# Fitting a minibinder to a nuclear transport factor 2 family protein

The site on this target, a nuclear transport factor 2 family protein from Betaproteobacteria, poses a problem of mixed chemistry. A helix presents leucine and valine among charged and polar side chains, and the neighbouring strands offer hydroxyls, amides and backbone groups. A binder has to cover the greasy parts without burying polar groups that have no partner.

Target sequence: MSTIEAAVDDLLNNRQLTAAEALDRHFGPTFRQRTNGSWDDRAAVLARAIQLRDVVEHATITVLDELAVGDRYAERHLIDLRHRDGTRTVQEVYLFAERDADGRFTRIEETAVVWRD

Starting binder, 78 residues: SERWREPLTAAEAVAFIRALAPLFGLSNAEADYHAAQLREKRGGGSPEALAGMTRAEARREFYRFLRRDKDIDPEDFR

Backbone model:
Amino acid sequence: MSTIEAAVDDLLNNRQLTAAEALDRHFGPTFRQRTNGSWDDRAAVLARAIQLRDVVEHATITVLDELAVGDRYAERHLIDLRHRDGTRTVQEVYLFAERDADGRFTRIEETAVVWRD
Amino acid sequence: SERWREPLTAAEAVAFIRALAPLFGLSNAEADYHAAQLREKRGGGSPEALAGMTRAEARREFYRFLRRDKDIDPEDFR
């Protein structure tokens, strides 16, 4: 069963996988994601992940809250993003997700608050 | 790194700007608005106006967009 933390780790931190391999591991064939009000299909999510690997040096997730009922999942987490240019950003992310029978994500809807110093 | 100074195609520059947007809480629509502003600035709105930008340039312009459009005073982060 995929977790948000494992998916992010493989997409952004695990350089032994391509972005496509990381996506295939954690995301089903019908996957769609809504981020800050905009939907992206699976191909768009892959394209974004490819570009983010050039921006993000390392991403660390700390789960703050989570709930699960059947295939439905909800999580609040902090994601600490160390950028390749030395910049560091932290976001508080709220998401609702759904998994298929294989435990891969079929849908994520998320929004984030960017933390400030 | 060499990738940060490599010239991007216009499509790649847009894709890179869209990848940056959620890192700062912005939508695809906001990213596209910024890209349109850059096109006007660089080449009168031409679809190819962003061709040749590097990732370093695109990121710098994105930070300027964040500061300009948010009416952000650096002291507000203290």

All structures and outcomes here are computed, and none has been tested at the bench.

In the starting model, the binder's first helix lays F16, A19, L20, P22 and L23 against the target helix carrying R48, Q51, L52 and V55. Binder N28 hydrogen-bonds to target S38, D40 and R48. Binder R3 and R55 form salt bridges with target D54, and binder R59 with target D85. Each variant is compared with the working design, the best so far, and substitutions always refer to the binder.

## 1. R55Y

With R55Y, the binder is predicted to bind worse. R55, in helix 3, packs against target D54 and pairs with its carboxylate, whereas the tyrosine variant has no reliable pose. Losing the positive charge is a plausible cause, and arginine stays.

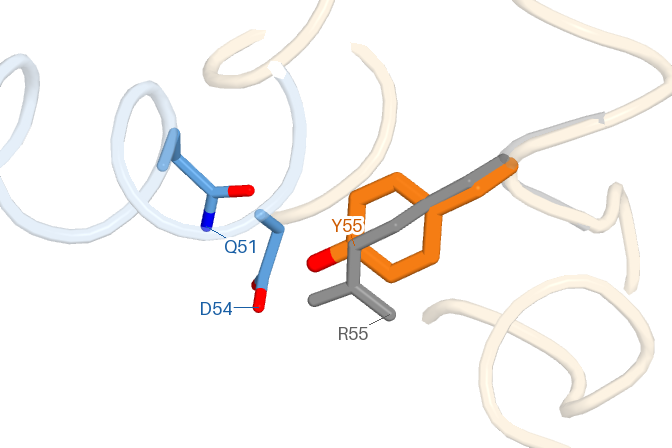
R55Y laid onto the earlier pose near target Q51 and D54, with the old side chain gray, the new one orange and target residues blue. Each close-up shows one of several predicted models, with close polar atoms joined by dashes; some don't hold up in repeat predictions, and the text doesn't count them.

## 2. F77E

F77E leaves predicted binding about the same. Neither phenylalanine nor glutamate makes a lasting target contact from this loop position, which probably explains why such a large chemical change matters so little. The working design keeps F77.

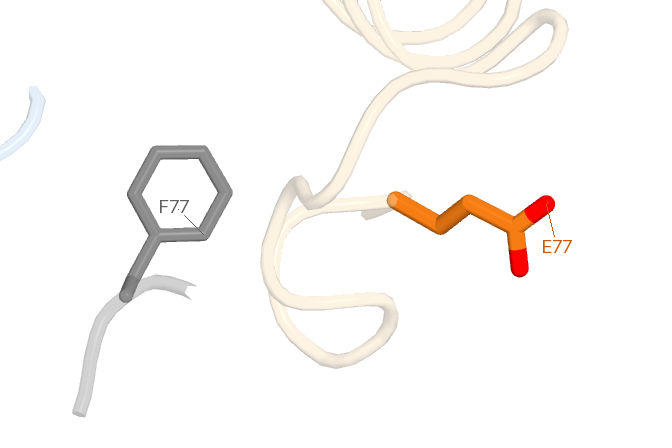
F77E, with the old binder laid onto the new pose and no target residue close enough to draw.

## 3. A29D

The A29D variant is predicted to bind far better and becomes the working design. Position 29, in helix 2, only grazes target S38 with either side chain, so its own contacts do not explain the gain.

The changes lie elsewhere: binder F24 now packs on target T89, and binder F77 on T89 and V114, while binder N28 loses its backbone hydrogen bond to S38. The aspartate may favor a slightly different seating that brings both rings onto the target's strands.

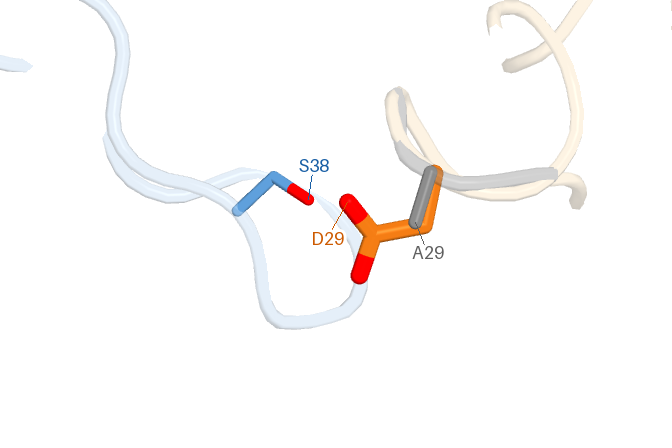
A29D beside target S38.

## 4. A19R

A19R is predicted to bind far worse. The alanine's methyl group, on helix 1, rests against target L52, and with arginine no dependable pose emerges. A long, charged side chain probably cannot fit where the two helices meet, so alanine remains.

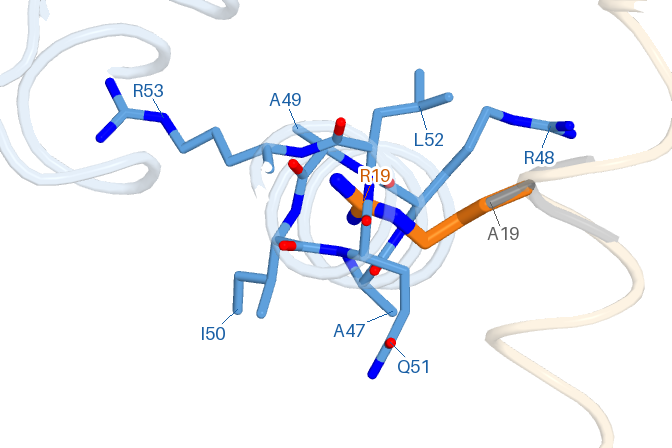
A19R laid onto the earlier pose, beside target residues A47 through R53.

## 5. P22Y

Predicted binding is far better with P22Y, which is carried forward. In the working design, this helix 1 proline contributes only a backbone hydrogen bond to target Q91. Tyrosine keeps that bond and packs against target T35, R48 and L52. Its ring seems well suited to a spot lined by a leucine and the long aliphatic stem of an arginine.

Along the same helix, binder A15 gains contact with target A47, A19 with Q51, and L23 with V55, although binder W4 stops packing on D54.

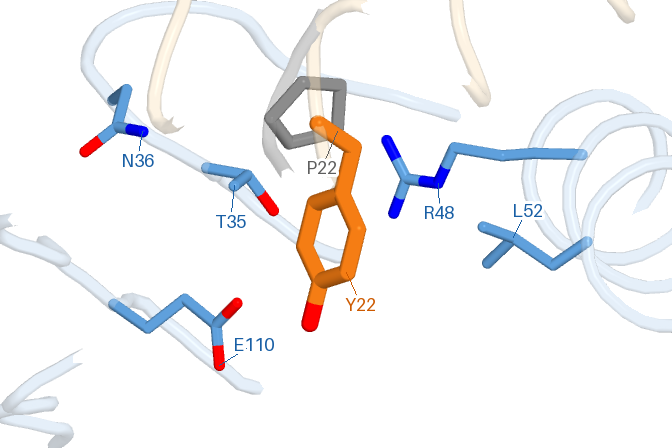
P22Y among target T35, N36, R48, L52 and E110.

## 6. D29V/R55H

Together, D29V and R55H give a binder predicted to bind far worse, and neither is kept. Beforehand, D29 in helix 2 brushes target S38, while R55 in helix 3 hydrogen-bonds to Q51 and both packs and pairs with D54. The variant cannot be placed with confidence. Each substitution removes a charge, and their effects cannot be separated.

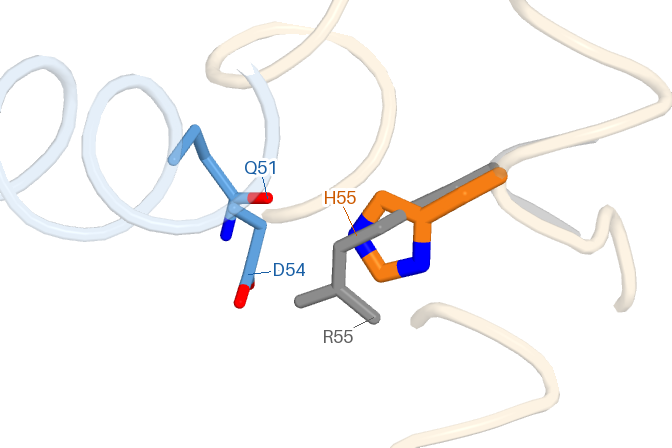
R55H laid onto the earlier pose near target Q51 and D54.

## 7. A19S

A19S makes no real difference to predicted binding. Serine packs against target Q51 and L52 just as alanine does, though binder Y22 loses touch with T35. This helix 1 position apparently tolerates a hydroxyl on a very small side chain. With nothing gained, A19 stays.

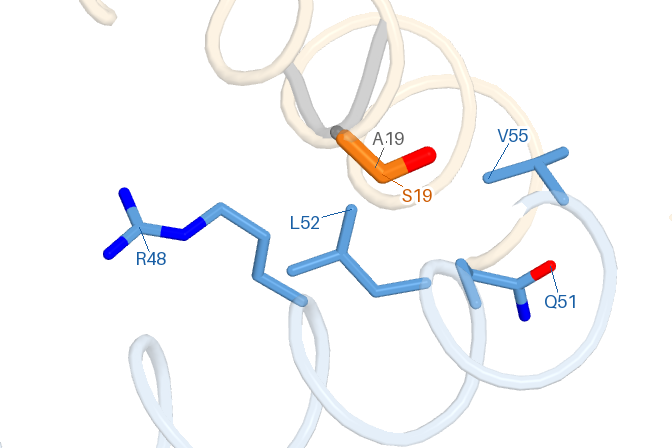
A19S facing target R48, Q51, L52 and V55.

## 8. R18V/L23V

The double substitution R18V/L23V is predicted to bind far worse and is discarded. Both residues belong to helix 1. In the working design, R18 forms a salt bridge with target D40. L23 nestles among target L52, V55, V56, L81 and H83, with its backbone hydrogen-bonded to T89 and Q91.

The variant adopts a different pose, with V18 on target F96 and V23 on L67, V69, R72 and Y73. Valine lacks both arginine's charge and leucine's reach, and either loss could unseat the helix.

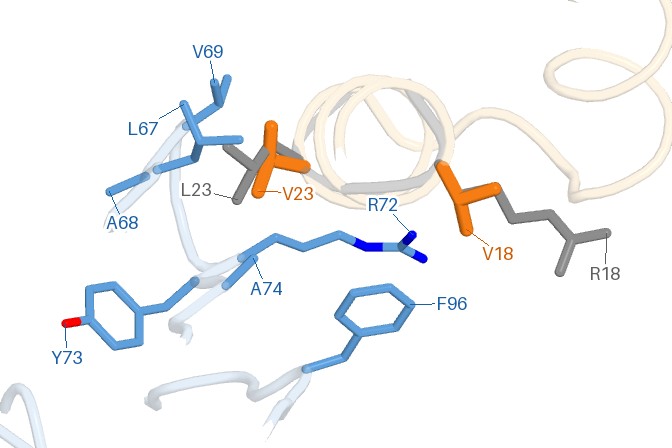
R18V/L23V, with the old binder laid onto the new pose, near target L67, V69, R72, Y73 and F96.

## 9. A19Q

With A19Q, the design is predicted to bind far worse. Alanine tucks against target Q51 and L52, but glutamine yields no trustworthy pose and is not retained. Since glutamine is neutral and the polar serine is tolerated, size looks like the main difficulty here.

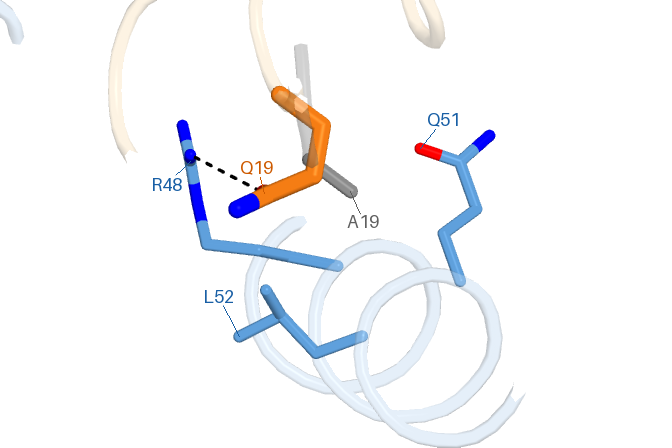
A19Q near target R48, Q51 and L52.

## 10. D71I

Predicted binding is essentially unchanged by D71I. The loop aspartate only skims target R116, and isoleucine finds no consistent partner. The position seems too peripheral for its chemistry to count, and D71 is kept.

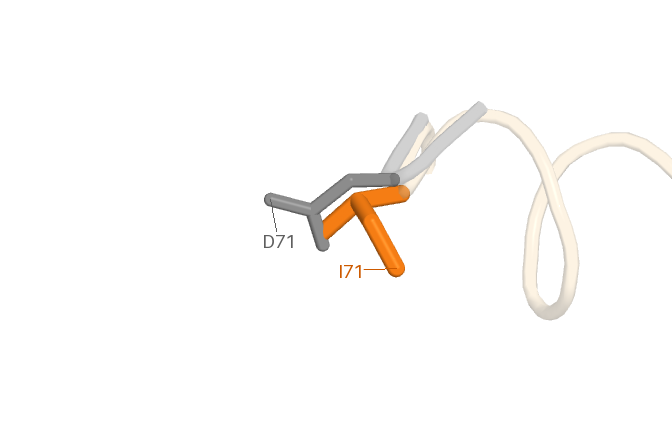
D71I, with no target residue close enough to draw.

## 11. A19N

A19N is predicted to bind far worse, so alanine stays. Asparagine packs on target R48 and L52 instead of Q51 and L52. Binder A15 leaves target A47, and both the R18 salt bridge and the N28 hydrogen bond to target D40 disappear. Binder F77 picks up T87 and R88, evidently without compensating. The larger side chain probably nudges helix 1 out of place.

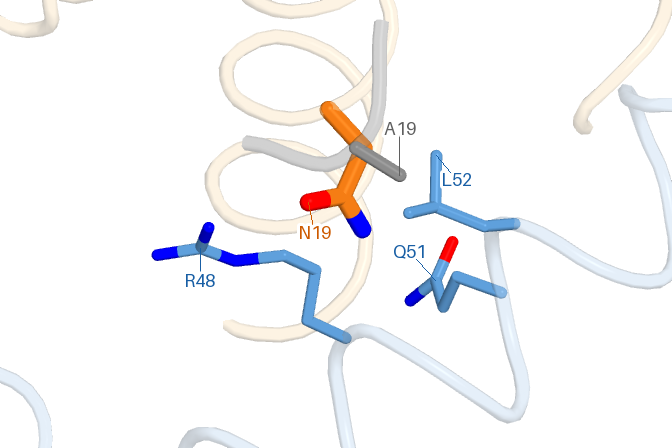
A19N beside target R48, Q51 and L52.

## 12. S27F

The S27F variant is predicted to bind far worse and is dropped. S27 lies in the loop between helices 1 and 2, close against target N36. With phenylalanine there is no credible pose to inspect, but a bulky ring may be a poor match for this polar corner.

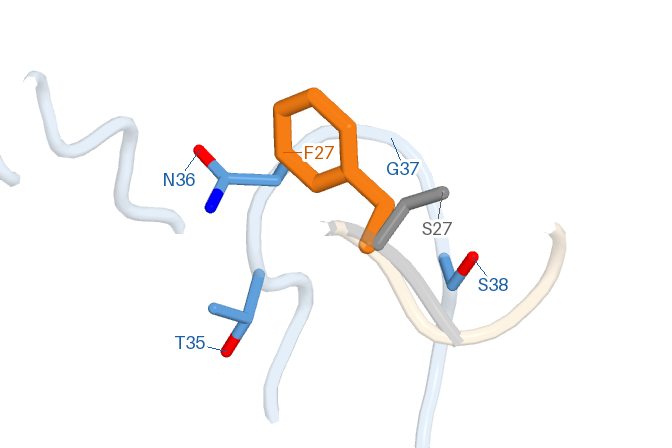
S27F laid onto the earlier pose beside target T35, N36, G37 and S38.

## 13. A15D/N28S

A15D/N28S is predicted to bind better, and the pair joins the working design. In helix 1, D15 packs on target A47 as alanine did. In helix 2, S28 keeps the hydrogen bond to target D40 but gives up asparagine's packing on S38. The neighbouring D29 now hydrogen-bonds to S38 through both backbone and side chain.

Some contacts go: binder W4's bond to the target D54 backbone, Y22's packing on T35, and R55's packing on D54. The smaller serine may let helix 2 approach the strand, but neither substitution can be credited alone.

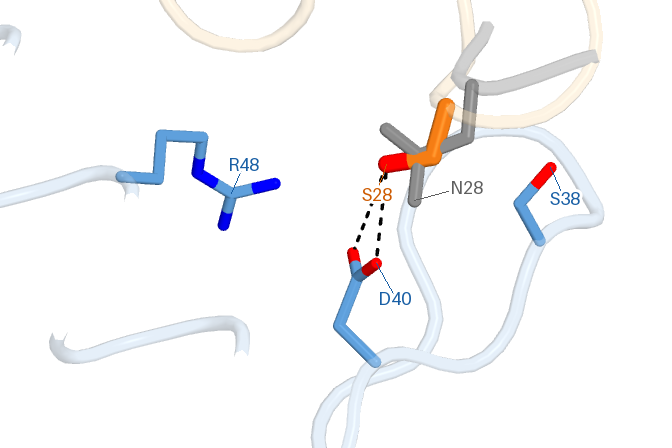
N28S near target S38, D40 and R48.

## 14. D29G/R55H

Combining D29G with R55H leaves a binder predicted to bind far worse, and both are rejected. Glycine in helix 2 retains the backbone bond to target S38 but has no side chain to make the other. Histidine in helix 3 still hydrogen-bonds to Q51, but the salt bridge to D54 is gone, as expected of a shorter, mostly neutral residue. Either loss, or both, could be responsible.

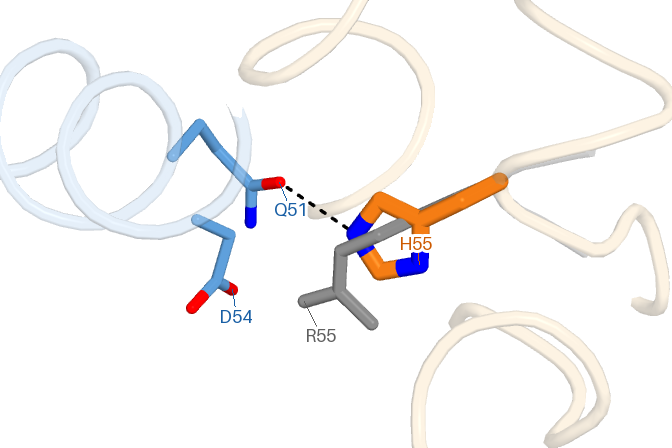
R55H beside target Q51 and D54.

## 15. D15P

D15P is predicted to bind far worse, and aspartate is retained. D15 rests on target A47, whereas the proline variant takes another pose, with P15 against Y94. Proline cannot donate a backbone hydrogen bond and may distort helix 1, which supplies much of the interface.

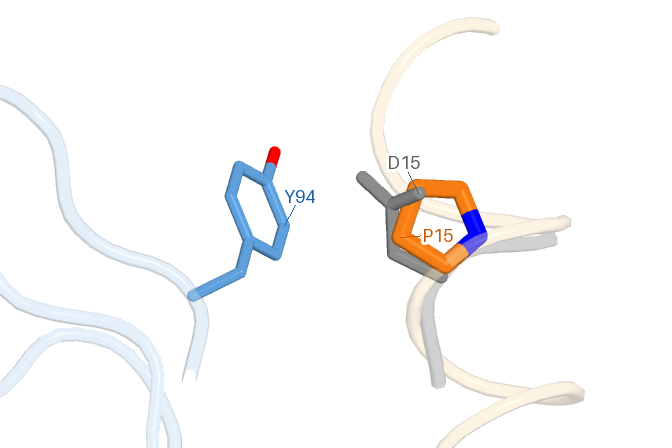
D15P, with the old binder laid onto the new pose, near target Y94.

## 16. F24H/S27Q

For F24H/S27Q, the binder is predicted to bind far worse, and the working design stands. F24, at the end of helix 1, packs on target H83, T87 and T89, while histidine merely grazes V114. In the loop, Q27 keeps serine's packing on target N36 and adds a bond to its backbone.

Binder Y22 regains T35, but L23 loses its backbone bond to T89, and binder Y63 and R78 lose their bonds to target D85. The lost phenyl packing is a likely culprit, though the substitutions are not tested separately.

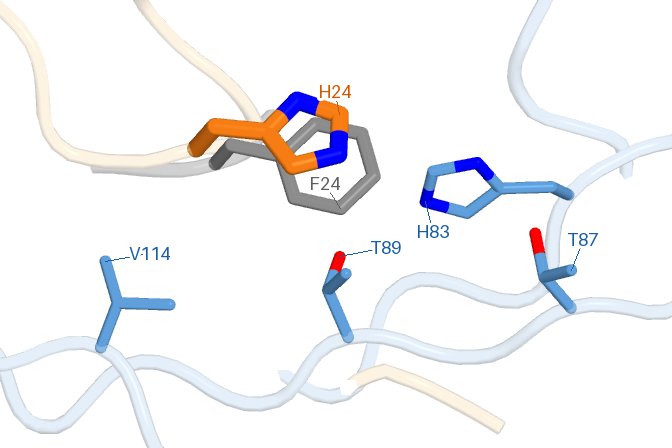
F24H with target H83, T87, T89 and V114.

## 17. A19V

A19V is predicted to bind far worse and is not adopted. Valine touches target R48 as well as Q51 and L52, yet binder D15 loses A47 and binder L23 loses V56 and L81. Even a modest branched side chain seems to prop helix 1 away from the target, costing deeper packing elsewhere.

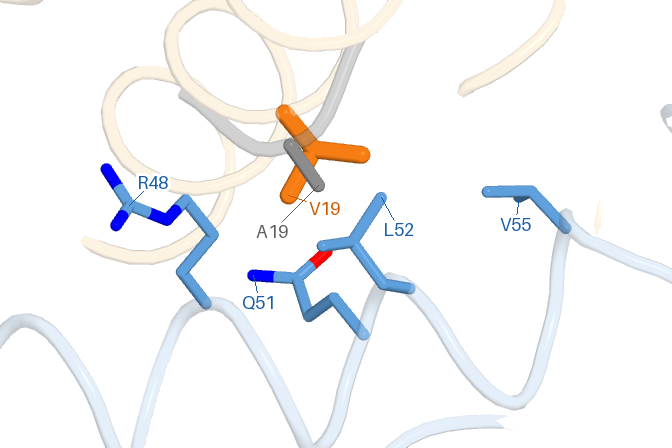
A19V against target R48, Q51, L52 and V55.

## 18. R18G

With R18G, the variant is predicted to bind far worse, so R18 stays. Its salt bridge to target D40 vanishes, and glycine makes no persistent contact. Glycine is also a poor helix former, so the penalty may reflect a less stable helix 1 as well as the missing charge.

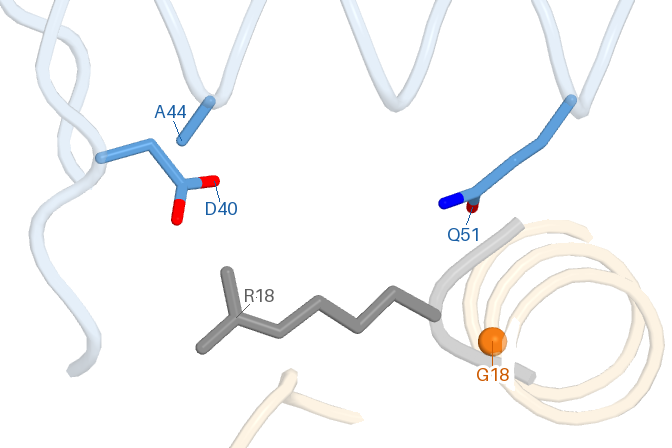
R18G near target D40, A44 and Q51.

## What this target wants from a binder

The best design overall is variant 13, carrying A15D, P22Y, N28S and A29D. It has a confidently modelled interface and is predicted to bind far better than the start.

Final sequence: SERWREPLTAAEAVDFIRALAYLFGLSSDEADYHAAQLREKRGGGSPEALAGMTRAEARREFYRFLRRDKDIDPEDFR

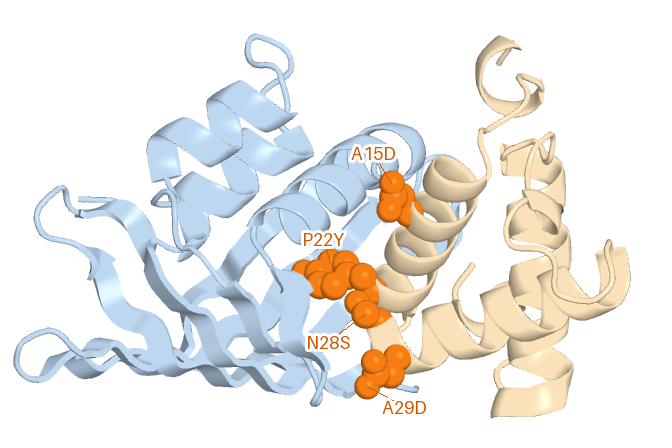
The final complex, with the target pale blue, the binder pale orange and side chains that differ from the start as orange spheres.

The predictions favor a closely seated helix 1 with large nonpolar surfaces near its end. Binder Y22 covers target R48 and L52, L23 reaches among L52, V55, V56, L81 and H83, and F24 lies on H83, T87 and T89. Binder F16 and L20 add cover over V55. Position 19 needs to stay tiny: alanine and serine fit, while valine, asparagine, glutamine and arginine all fare far worse.

Around this core, the models favor complementary polar groups. Binder arginines at 18 and 55 pair with target D40 and D54, and binder S27, S28 and D29 meet target N36, D40 and S38, respectively. Evidence for L23, F24 and S28 comes only from paired substitutions, so their individual importance is less certain.

The predictions argue against bulk at 19, phenylalanine at 27, proline at 15, and removing either of those arginines. Position 71 appears indifferent. Position 77 does too at first, but F77 later packs on target T89 and V114, so tolerance seen in one design may not carry over to the next.